The target is a histidine kinase from Bacteroidota.

Target sequence: MDYKEYRKFAHDVKNHLTGASLQVQVLSMLLGEEQKDRIAQVADEIQKAGDKIADFQQKVKAAQQSSEDSKK

Starting antibody Fv, with heavy and light chains each numbered sequentially: VH: EVQLVESGGGLVKPGGSLRLSCAASGFTFGIYAMHWVRQAPGKGLEWVSSINGKNGRTYYADSVKGRFTISRDNSGNSLFLQMNSLRVEDTAVYYCARISFEYRGGLYYGASLNWGQGTLVTVSS VL: QSVLTQTPSASGTPGQRVTISCSGSRSYIQYNILYWFQQFPGAAPQLLIYRGDVRASGVPARFSGSKSDTSASLAISGLRSEDEAHYYCAAYRILRGELVFGGGTKVTVL

Co-folded model of the target and the binder:
């Protein structure tokens, strides 16, 4: 997998996670108090997954930049 | 057409109380989250409080928690803000706002937002 | 201290493009509904953009928005004198029930 393919993959995954987070958050407006903690936990896990992808993408970008800089 | 009309603003001394109302029309009131947002003279916009539609859950900014109470009357299409223990720094134009969601294919997408025109609250000796 | 950071001002001459930025953490920008509002002196705010890039009804095409993990931008192309106003970004955090505003940007048309 080259860097361009990886970049598209990470973007697509983050978009799906963001969409899922929105749906879970909207459900919190429909459900009662007893579901509050479960909904918050699900949203938190979705956002942690998105953050892991974003953080790893930043590391890959930095490594790509260093490789490009060393070729100059 | 969505309409939100605030009322109940006025002049009050520090420590006093005031009750704001927001009359809503043009939409099914009881299913949408409603918000109070304020703007002190010459300052930016500041969120104050929110209330969910279906589950009625309420939320408050730290600066007003314990002093302000948001409520709604869904049969009367009205949103309220009871303001107690008012301070000079509560002086602002108070807006009500509605957030709506687009519904497509069994899922919710985006959320538009409508503003009222505001009501002025002045807290001064 | 706003969790959404805007520069306080921007300016341009008629016909130019002005870009306004709004930055914050992913918990405010990426995972929430992002708004832009326009406010003229003495008037209520008006919705320009929601969901980061969707123009509200009646908003001219010269207004456009974009959004990334930690930033959002509002661009005004073909700047006009009637665009002189304050512009606010905001994020709606549904689980916290809060509608968080940036500090605002005054756009001046020279």
């Amino acid at each position: 997998m080259d860097y361009k393919e990886y970049r598209k993959f990470a973007h697509d995954v983050k978009n799906h996670l963001t969409g899922a987070s929105l749906q879970v958050q909207v459900l919190s407006m429909l459900l009662g108090e007893e579901q509050k903690d479960r909904i918050a936990q699900v949203a938190d896990e979705i956002q942690k997954a998105g953050d892991k992808i974003a953080d790893f993408q930043q590391k890959v970008k930095a490594a790509q930049q260093s490789s490009e800089d060393s070729k100059k | 057409e969505v309409q939100l009309v605030e009322s109940g603003g006025g002049l009050v001394k520090p420590g006093g109380s005031l009750r704001l109302s927001c009359a809503a029309s043009g939409f099914t009131f009881g299913i949408y989250a409603m918000h109070w947002v304020r703007q002190a003279p010459g300052k930016g916009l500041e969120w104050v409080s929110s209330i969910n539609g279906k589950n009625g859950r309420t939320y408050y900014a730290d600066s007003v928690k314990g002093r302000f109470t948001i409520s709604r009357d869904n049969s009367g299409n009205s949103l309220f803000l009871q303001m107690n223990s008012l301070r000079v720094e509560d002086t602002a134009v108070y807006y009500c706002a509605r957030i709506s969601f687009e519904y497509r294919g069994g899922l919710y997408y985006g959320a538009s937002l409508n503003w009222g025109q505001g009501t002025l609250v002045t807290v001064s000796s | 201290q706003s969790v959404l950071t805007q520069t306080p001002s921007a300016s341009g001459t008629p016909g130019q493009r002005v870009t306004i930025s709004c930055s914050g953490s992913r918990s405010y920008i990426q995972y929430n509904i992002l708004y832009w509002f326009q406010q003229f002196p003495g008037a209520a705010p008006q919705l320009l953009i929601y969901r980061g890039d969707v123009r509200a009804s009646g908003v001219p095409a010269r207004f456009s928005g974009s959004k990334s993990d930690t930033s959002a931008s509002l661009a005004i192309s073909g700047l006009r004198s009637e665009d002189e106003a304050h512009y606010y970004c905001a994020a709606y955090r549904i689980l916290r029930g809060e509608l968080v505003f940036g500090g605002g940007t005054k756009v001046t048309v020279l």

Every structure and binding outcome here comes from prediction, and none has been measured.

Can you predict what light leucine 95 to tyrosine does to target engagement?

Result: Weaker engagement is predicted, so the starting design remains the incumbent, our best so far. In CDR-L3, Leu95 rests against target Gln25 and Ala40. The tyrosine variant cannot be placed reliably, so we can only suspect that the ring is too bulky.

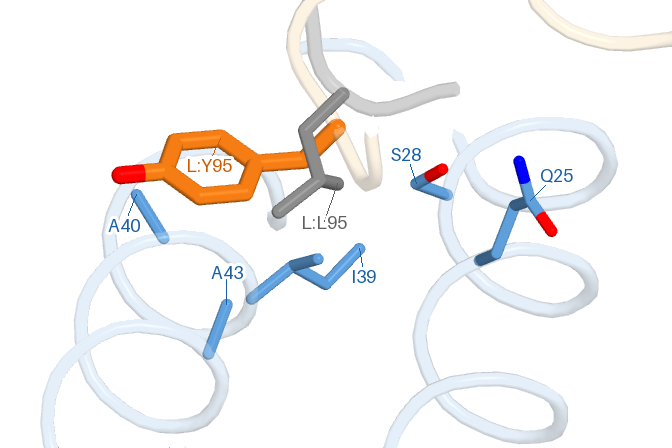
Light leucine 95 to tyrosine, with the old side chain gray, the new one orange, and target residues including Gln25 and Ala40 blue. In every panel, a dashed line is a polar contact in that particular model; only those that persist from model to model count as bonds in the text.

Is heavy asparagine 52 to threonine bad news for binding?

Result: Yes, predicted binding suffers, and the change is dropped. Asn52, in CDR-H2, only grazes target Met29. Threonine yields no trustworthy model of the complex, and so faint a contact does not explain the loss.

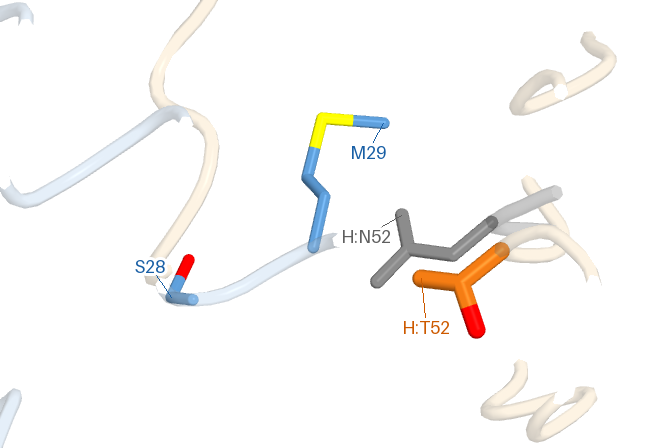
Heavy asparagine 52 to threonine, beside target Ser28 and Met29.

Is binding lost with light isoleucine 94 to aspartate?

Result: Yes, computed binding declines, and the incumbent stays. Ile94 in CDR-L3 lies against target Gln25 and Met29. No dependable pose emerges with aspartate, but a charge is plausibly costly where a hydrophobic side chain used to pack.

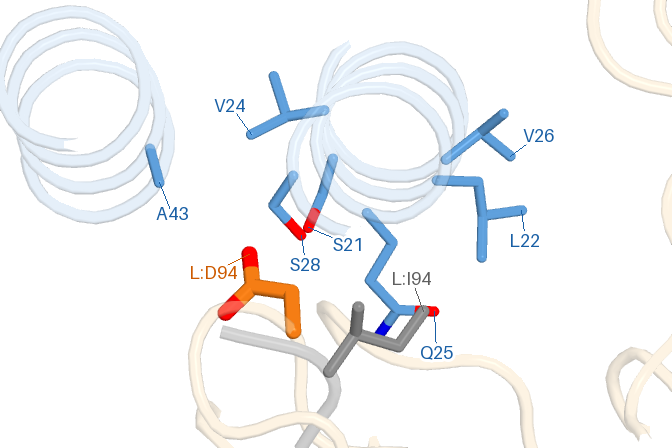
Light isoleucine 94 to aspartate, with target Leu22, Gln25 and Val26.

What do you expect light leucine 34 to valine to do to engagement?

Result: Stronger engagement is predicted, and Val34 joins the incumbent. Neither residue at this CDR-L1 position keeps contact with the target. Elsewhere, heavy Asn55 gains a hydrogen bond to the backbone of target Met29. The smaller side chain may let the loops settle differently, an indirect effect.

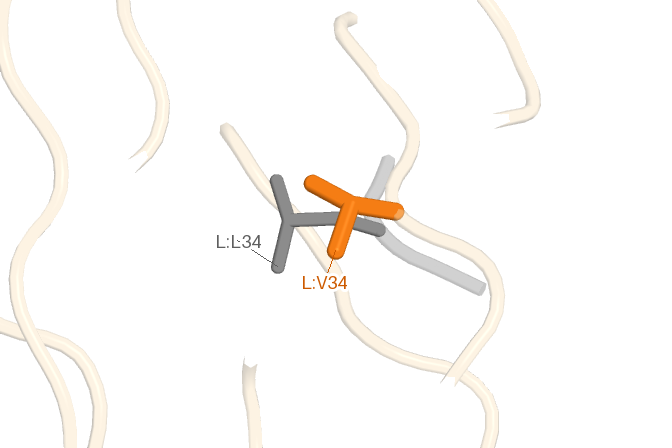
Light leucine 34 to valine, with no target residue near enough to draw.

Is heavy tyrosine 108 to phenylalanine bad news?

Result: No, good news: modelled binding rises, and we keep the change. This CDR-H3 residue retains its backbone hydrogen bond to target Gln23 and its packing against Val26, and now reaches Leu22 too. Removing the hydroxyl probably suits the ring to these hydrophobic helix residues.

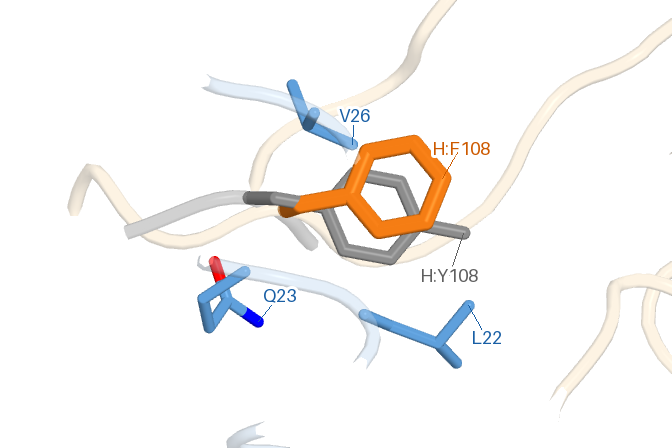
Heavy tyrosine 108 to phenylalanine, with target Leu22, Gln23 and Val26.

Is binding lost when heavy phenylalanine 29 to arginine comes with heavy asparagine 55 to methionine?

Result: No, a gain is predicted, and both changes carry forward. Position 29, in CDR-H1, has no lasting target contact either way. In CDR-H2, Asn55 hydrogen bonds to the backbone of target Ser28, Met29 and Leu31, whereas Met55 merely brushes that region.

However, heavy Ile31 now packs against target Met29 and Leu30, and heavy Lys54 forms a backbone-to-backbone hydrogen bond with Met29. Heavy Phe108 leaves target Leu22, so that contact seems dispensable. A better fit around Met29 may outweigh the lost bonds, though neither change can take the credit alone.

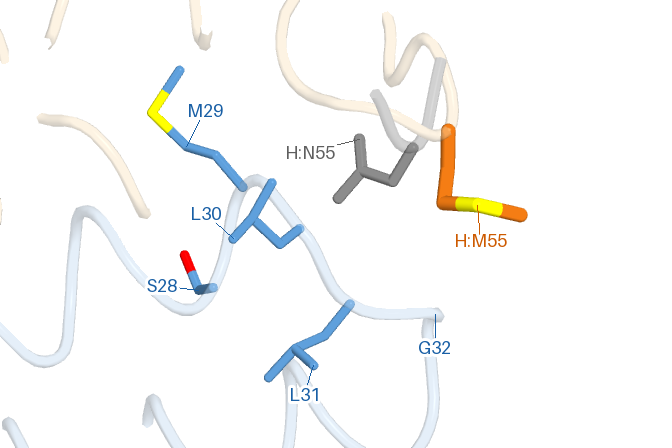
Heavy asparagine 55 to methionine, alongside target Ser28 through Gly32.

How should engagement respond to heavy glycine 53 to serine plus heavy tyrosine 109 to serine?

Result: Little change is predicted, and the incumbent stands. Position 53 in CDR-H2 skims target Met29 before and after, while position 109 in CDR-H3 makes no steady contact. Heavy Met55 gains packing against target Leu31. In exchange, heavy Lys54 and Tyr59 lose their hydrogen bonds to target Met29 and Lys36, respectively, and light Ile94 leaves target Val26. These shifts may roughly cancel.

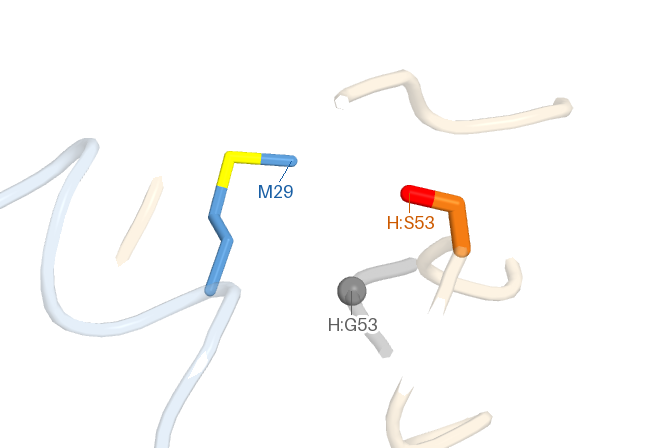
Heavy glycine 53 to serine, next to target Met29.

Is heavy tyrosine 32 to histidine, paired with heavy phenylalanine 108 to methionine, bad news for binding?

Result: Yes, predicted binding suffers, and neither is kept. Position 32 in CDR-H1 only grazes target Met29 in both forms. Met108 holds on to target Gln23 and Val26 and picks up Leu22, but lacks the ring's packing against Leu27 and Leu30. That loss is a plausible cause, although this round cannot separate the changes.

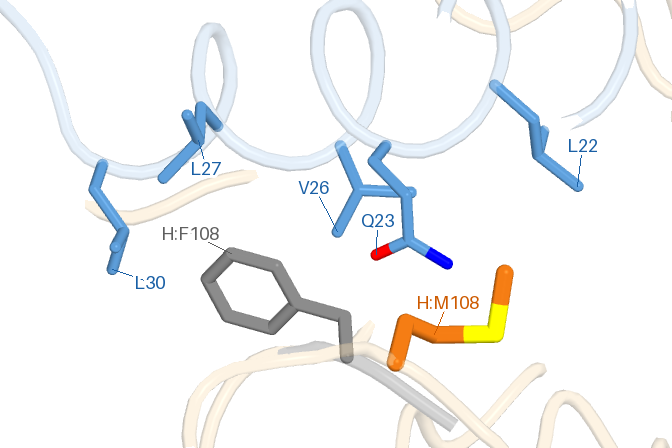
Heavy phenylalanine 108 to methionine, with target Leu22, Gln23, Val26, Leu27 and Leu30.

Is binding lost with heavy arginine 57 to serine and light tyrosine 31 to threonine?

Result: Yes, modelled binding declines, and the incumbent holds. Arg57 in CDR-H2 forms a salt bridge with target Glu33 and hydrogen bonds to the backbone of Ser28, Leu31 and Gly32. Serine offers only hydrogen bonds to Glu33 and Lys36.

Tyr31 in CDR-L1 packs against and hydrogen bonds with target Gln47 and Asp51. Threonine bonds with Ser21, Gln25 and Gln47 but loses Asp51. Light Gln30 also switches from target Thr18 to Gln47, and light Leu95 leaves target Ala40. The short side chains find partners, yet apparently one or both cannot replace the longer original.

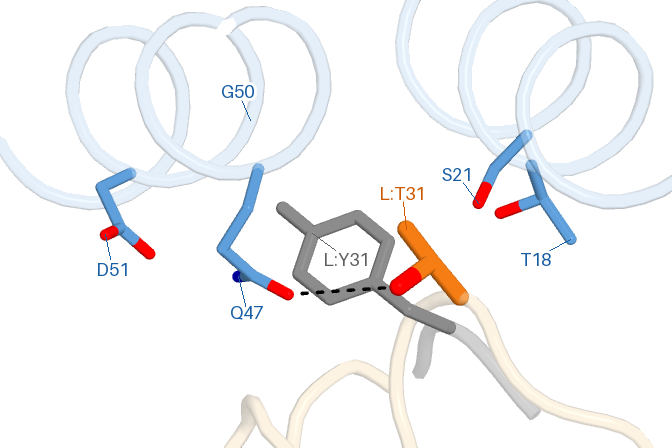
Light tyrosine 31 to threonine, with target Ser21, Gln47 and Asp51.

What would you predict for heavy glycine 53 to serine alone?

Result: Computed engagement is about the same, so Gly53 stays. Serine still just skims target Met29, and the contacts gained and lost elsewhere match those in the paired round. That ties the rearrangement to Ser53 and suggests that heavy Tyr109 contributes little.

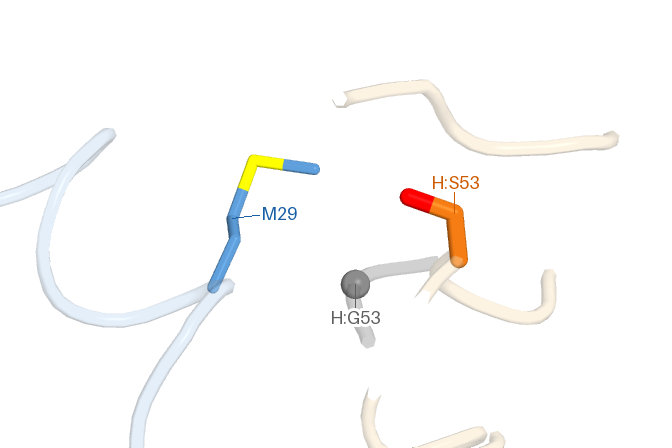
Heavy glycine 53 to serine, shown with target Met29.

Is light glutamine 30 to alanine bad news?

Result: No, the prediction is neutral, and the incumbent is unchanged. Gln30 in CDR-L1 hydrogen bonds to target Thr18, which alanine hardly reaches. The bond seems to be worth little, perhaps because water serves both partners about as well.

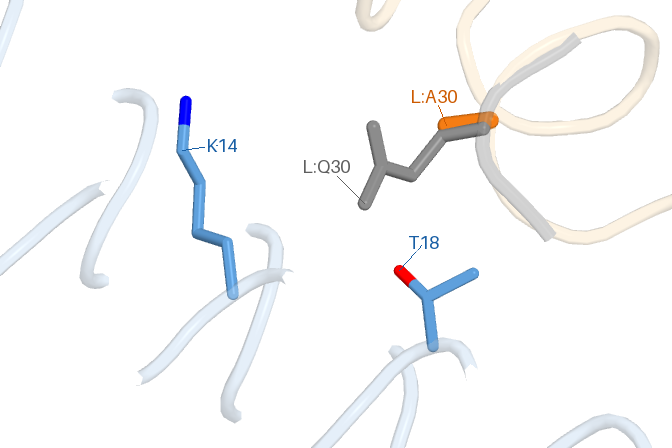
Light glutamine 30 to alanine, near target Lys14 and Thr18.

Is binding lost with heavy phenylalanine 101 to aspartate and heavy leucine 107 to alanine?

Result: Yes, binding is expected to decline, and both are set aside. In CDR-H3, Phe101 covers target Val26 and Met29, and Leu107 leans on Gln23. Neither replacement keeps a steady contact, and heavy Phe108 loses its bond to target Gln23 and its packing against Leu27 and Leu30. The loop's hydrophobic residues may support one another.

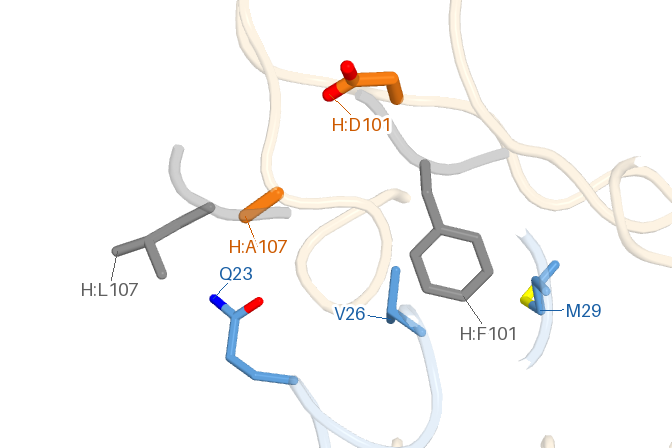
Heavy phenylalanine 101 to aspartate and leucine 107 to alanine, with target Gln23, Val26 and Met29.

What happens to engagement with heavy tyrosine 32 to methionine and heavy phenylalanine 101 to valine?

Result: It is predicted to weaken, so we keep the incumbent. Position 32 remains at the edge of target Met29, while Val101 loses Met29 and scarcely reaches Val26. Heavy Phe108 again leaves target Leu27 and Leu30, and heavy Arg57 loses its bond to the backbone of target Leu31. Position 101 seems to need size as well as hydrophobicity, though Met32 may share the blame.

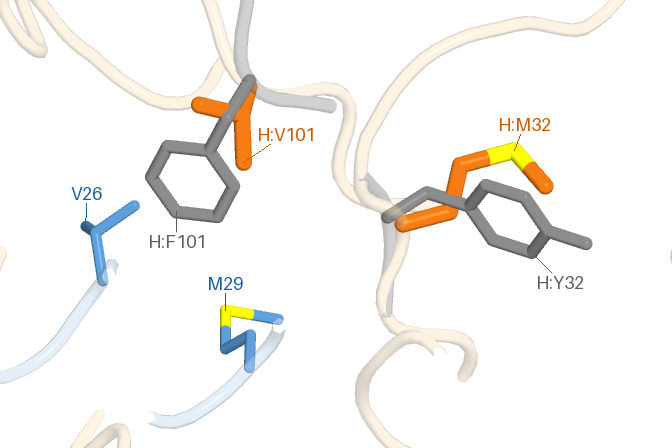
Heavy phenylalanine 101 to valine and tyrosine 32 to methionine, with target Val26 and Met29.

Is heavy arginine 57 to leucine, together with light arginine 26 to proline, bad news?

Result: Yes, predicted binding suffers greatly, and the pair is rejected. Leu57 makes neither the salt bridge to target Glu33 nor the hydrogen bonds to the target backbone. In CDR-L1, Pro26 gives up salt bridges to target Asp51 and Asp55. Heavy Lys54 and Phe108 also slip off target Leu30, and light Tyr31 stops packing against Asp51. Losing charge pairing at two separate sites could explain so large a fall, and proline may also distort its loop.

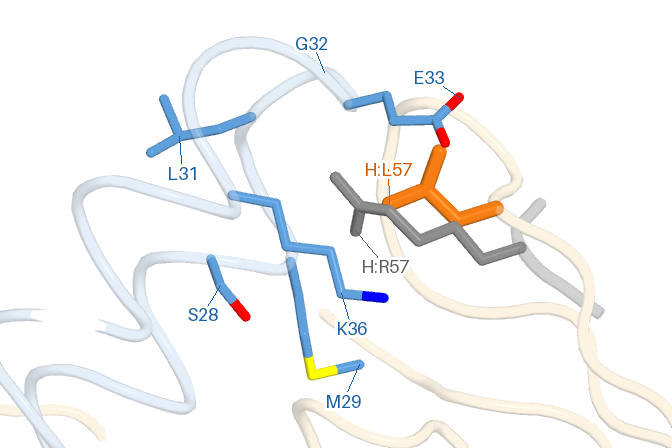
Heavy arginine 57 to leucine, with target Ser28, Leu31, Gly32, Glu33 and Lys36.

Is binding lost with light leucine 95 to valine?

Result: No, it is roughly preserved in the prediction, and Leu95 stays. Valine still packs against target Gln25 and Ala40. Target Lys36 loses its hydrogen bonds with this position's backbone and with heavy Tyr59, while heavy Phe108 adds packing against target Gln23. Given the tyrosine result, this site seems to prefer a modest aliphatic side chain.

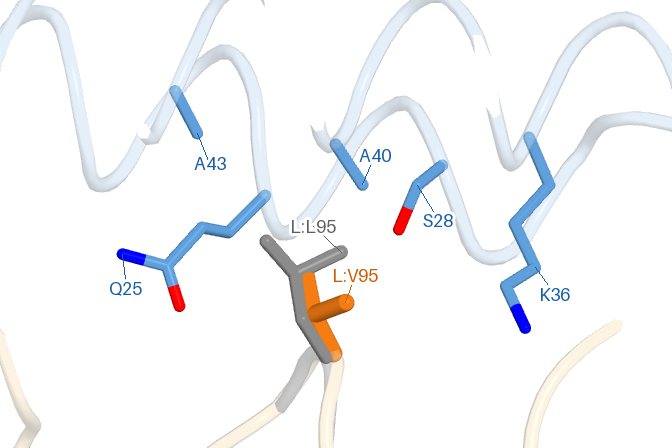
Light leucine 95 to valine, with target Gln25, Lys36 and Ala40.

The best design overall carries light leucine 34 to valine, heavy tyrosine 108 to phenylalanine, heavy phenylalanine 29 to arginine and heavy asparagine 55 to methionine. It is predicted to bind far better than the start, with moderate confidence in its modelled interface.

Final sequence: VH: EVQLVESGGGLVKPGGSLRLSCAASGFTRGIYAMHWVRQAPGKGLEWVSSINGKMGRTYYADSVKGRFTISRDNSGNSLFLQMNSLRVEDTAVYYCARISFEYRGGLFYGASLNWGQGTLVTVSS VL: QSVLTQTPSASGTPGQRVTISCSGSRSYIQYNIVYWFQQFPGAAPQLLIYRGDVRASGVPARFSGSKSDTSASLAISGLRSEDEAHYYCAAYRILRGELVFGGGTKVTVL

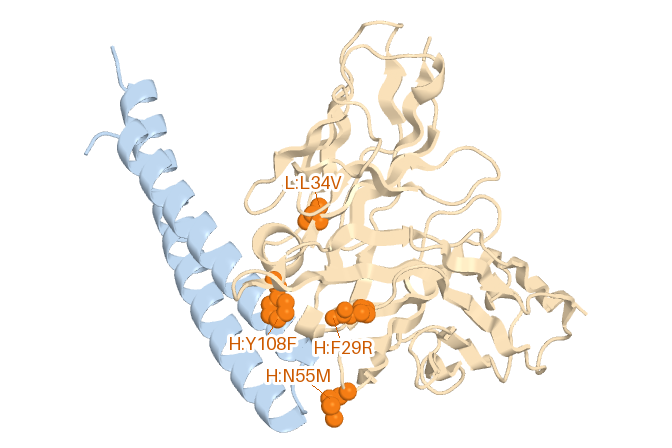
The whole final complex, with the target pale blue, the binder pale orange, and side chains that differ from the start as orange spheres.

So what does this target want? The predictions favor hydrophobic cover over its helix from Val26 to Leu30, with phenylalanines at heavy 101 and 108 and isoleucine at light 94, plus leucine or valine at light 95 against target Gln25 and Ala40. They also favor long side chains facing the target's acids: heavy Arg57 at Glu33 and the nearby backbone, light Arg26 at Asp51 and Asp55, and light Tyr31 at Asp51. The evidence for these three and for heavy Phe101 comes from paired changes.

Among positions with little direct contact, the predictions favor light Val34, heavy Arg29 and Met55 together, and heavy Asn52 over threonine, while light 30 and heavy 53 and 109 show some latitude. They argue against putting aspartate on the hydrophobic patch, tyrosine at light 95, shrinking the contacting CDR-H3 rings and, above all, removing both salt-bridging arginines.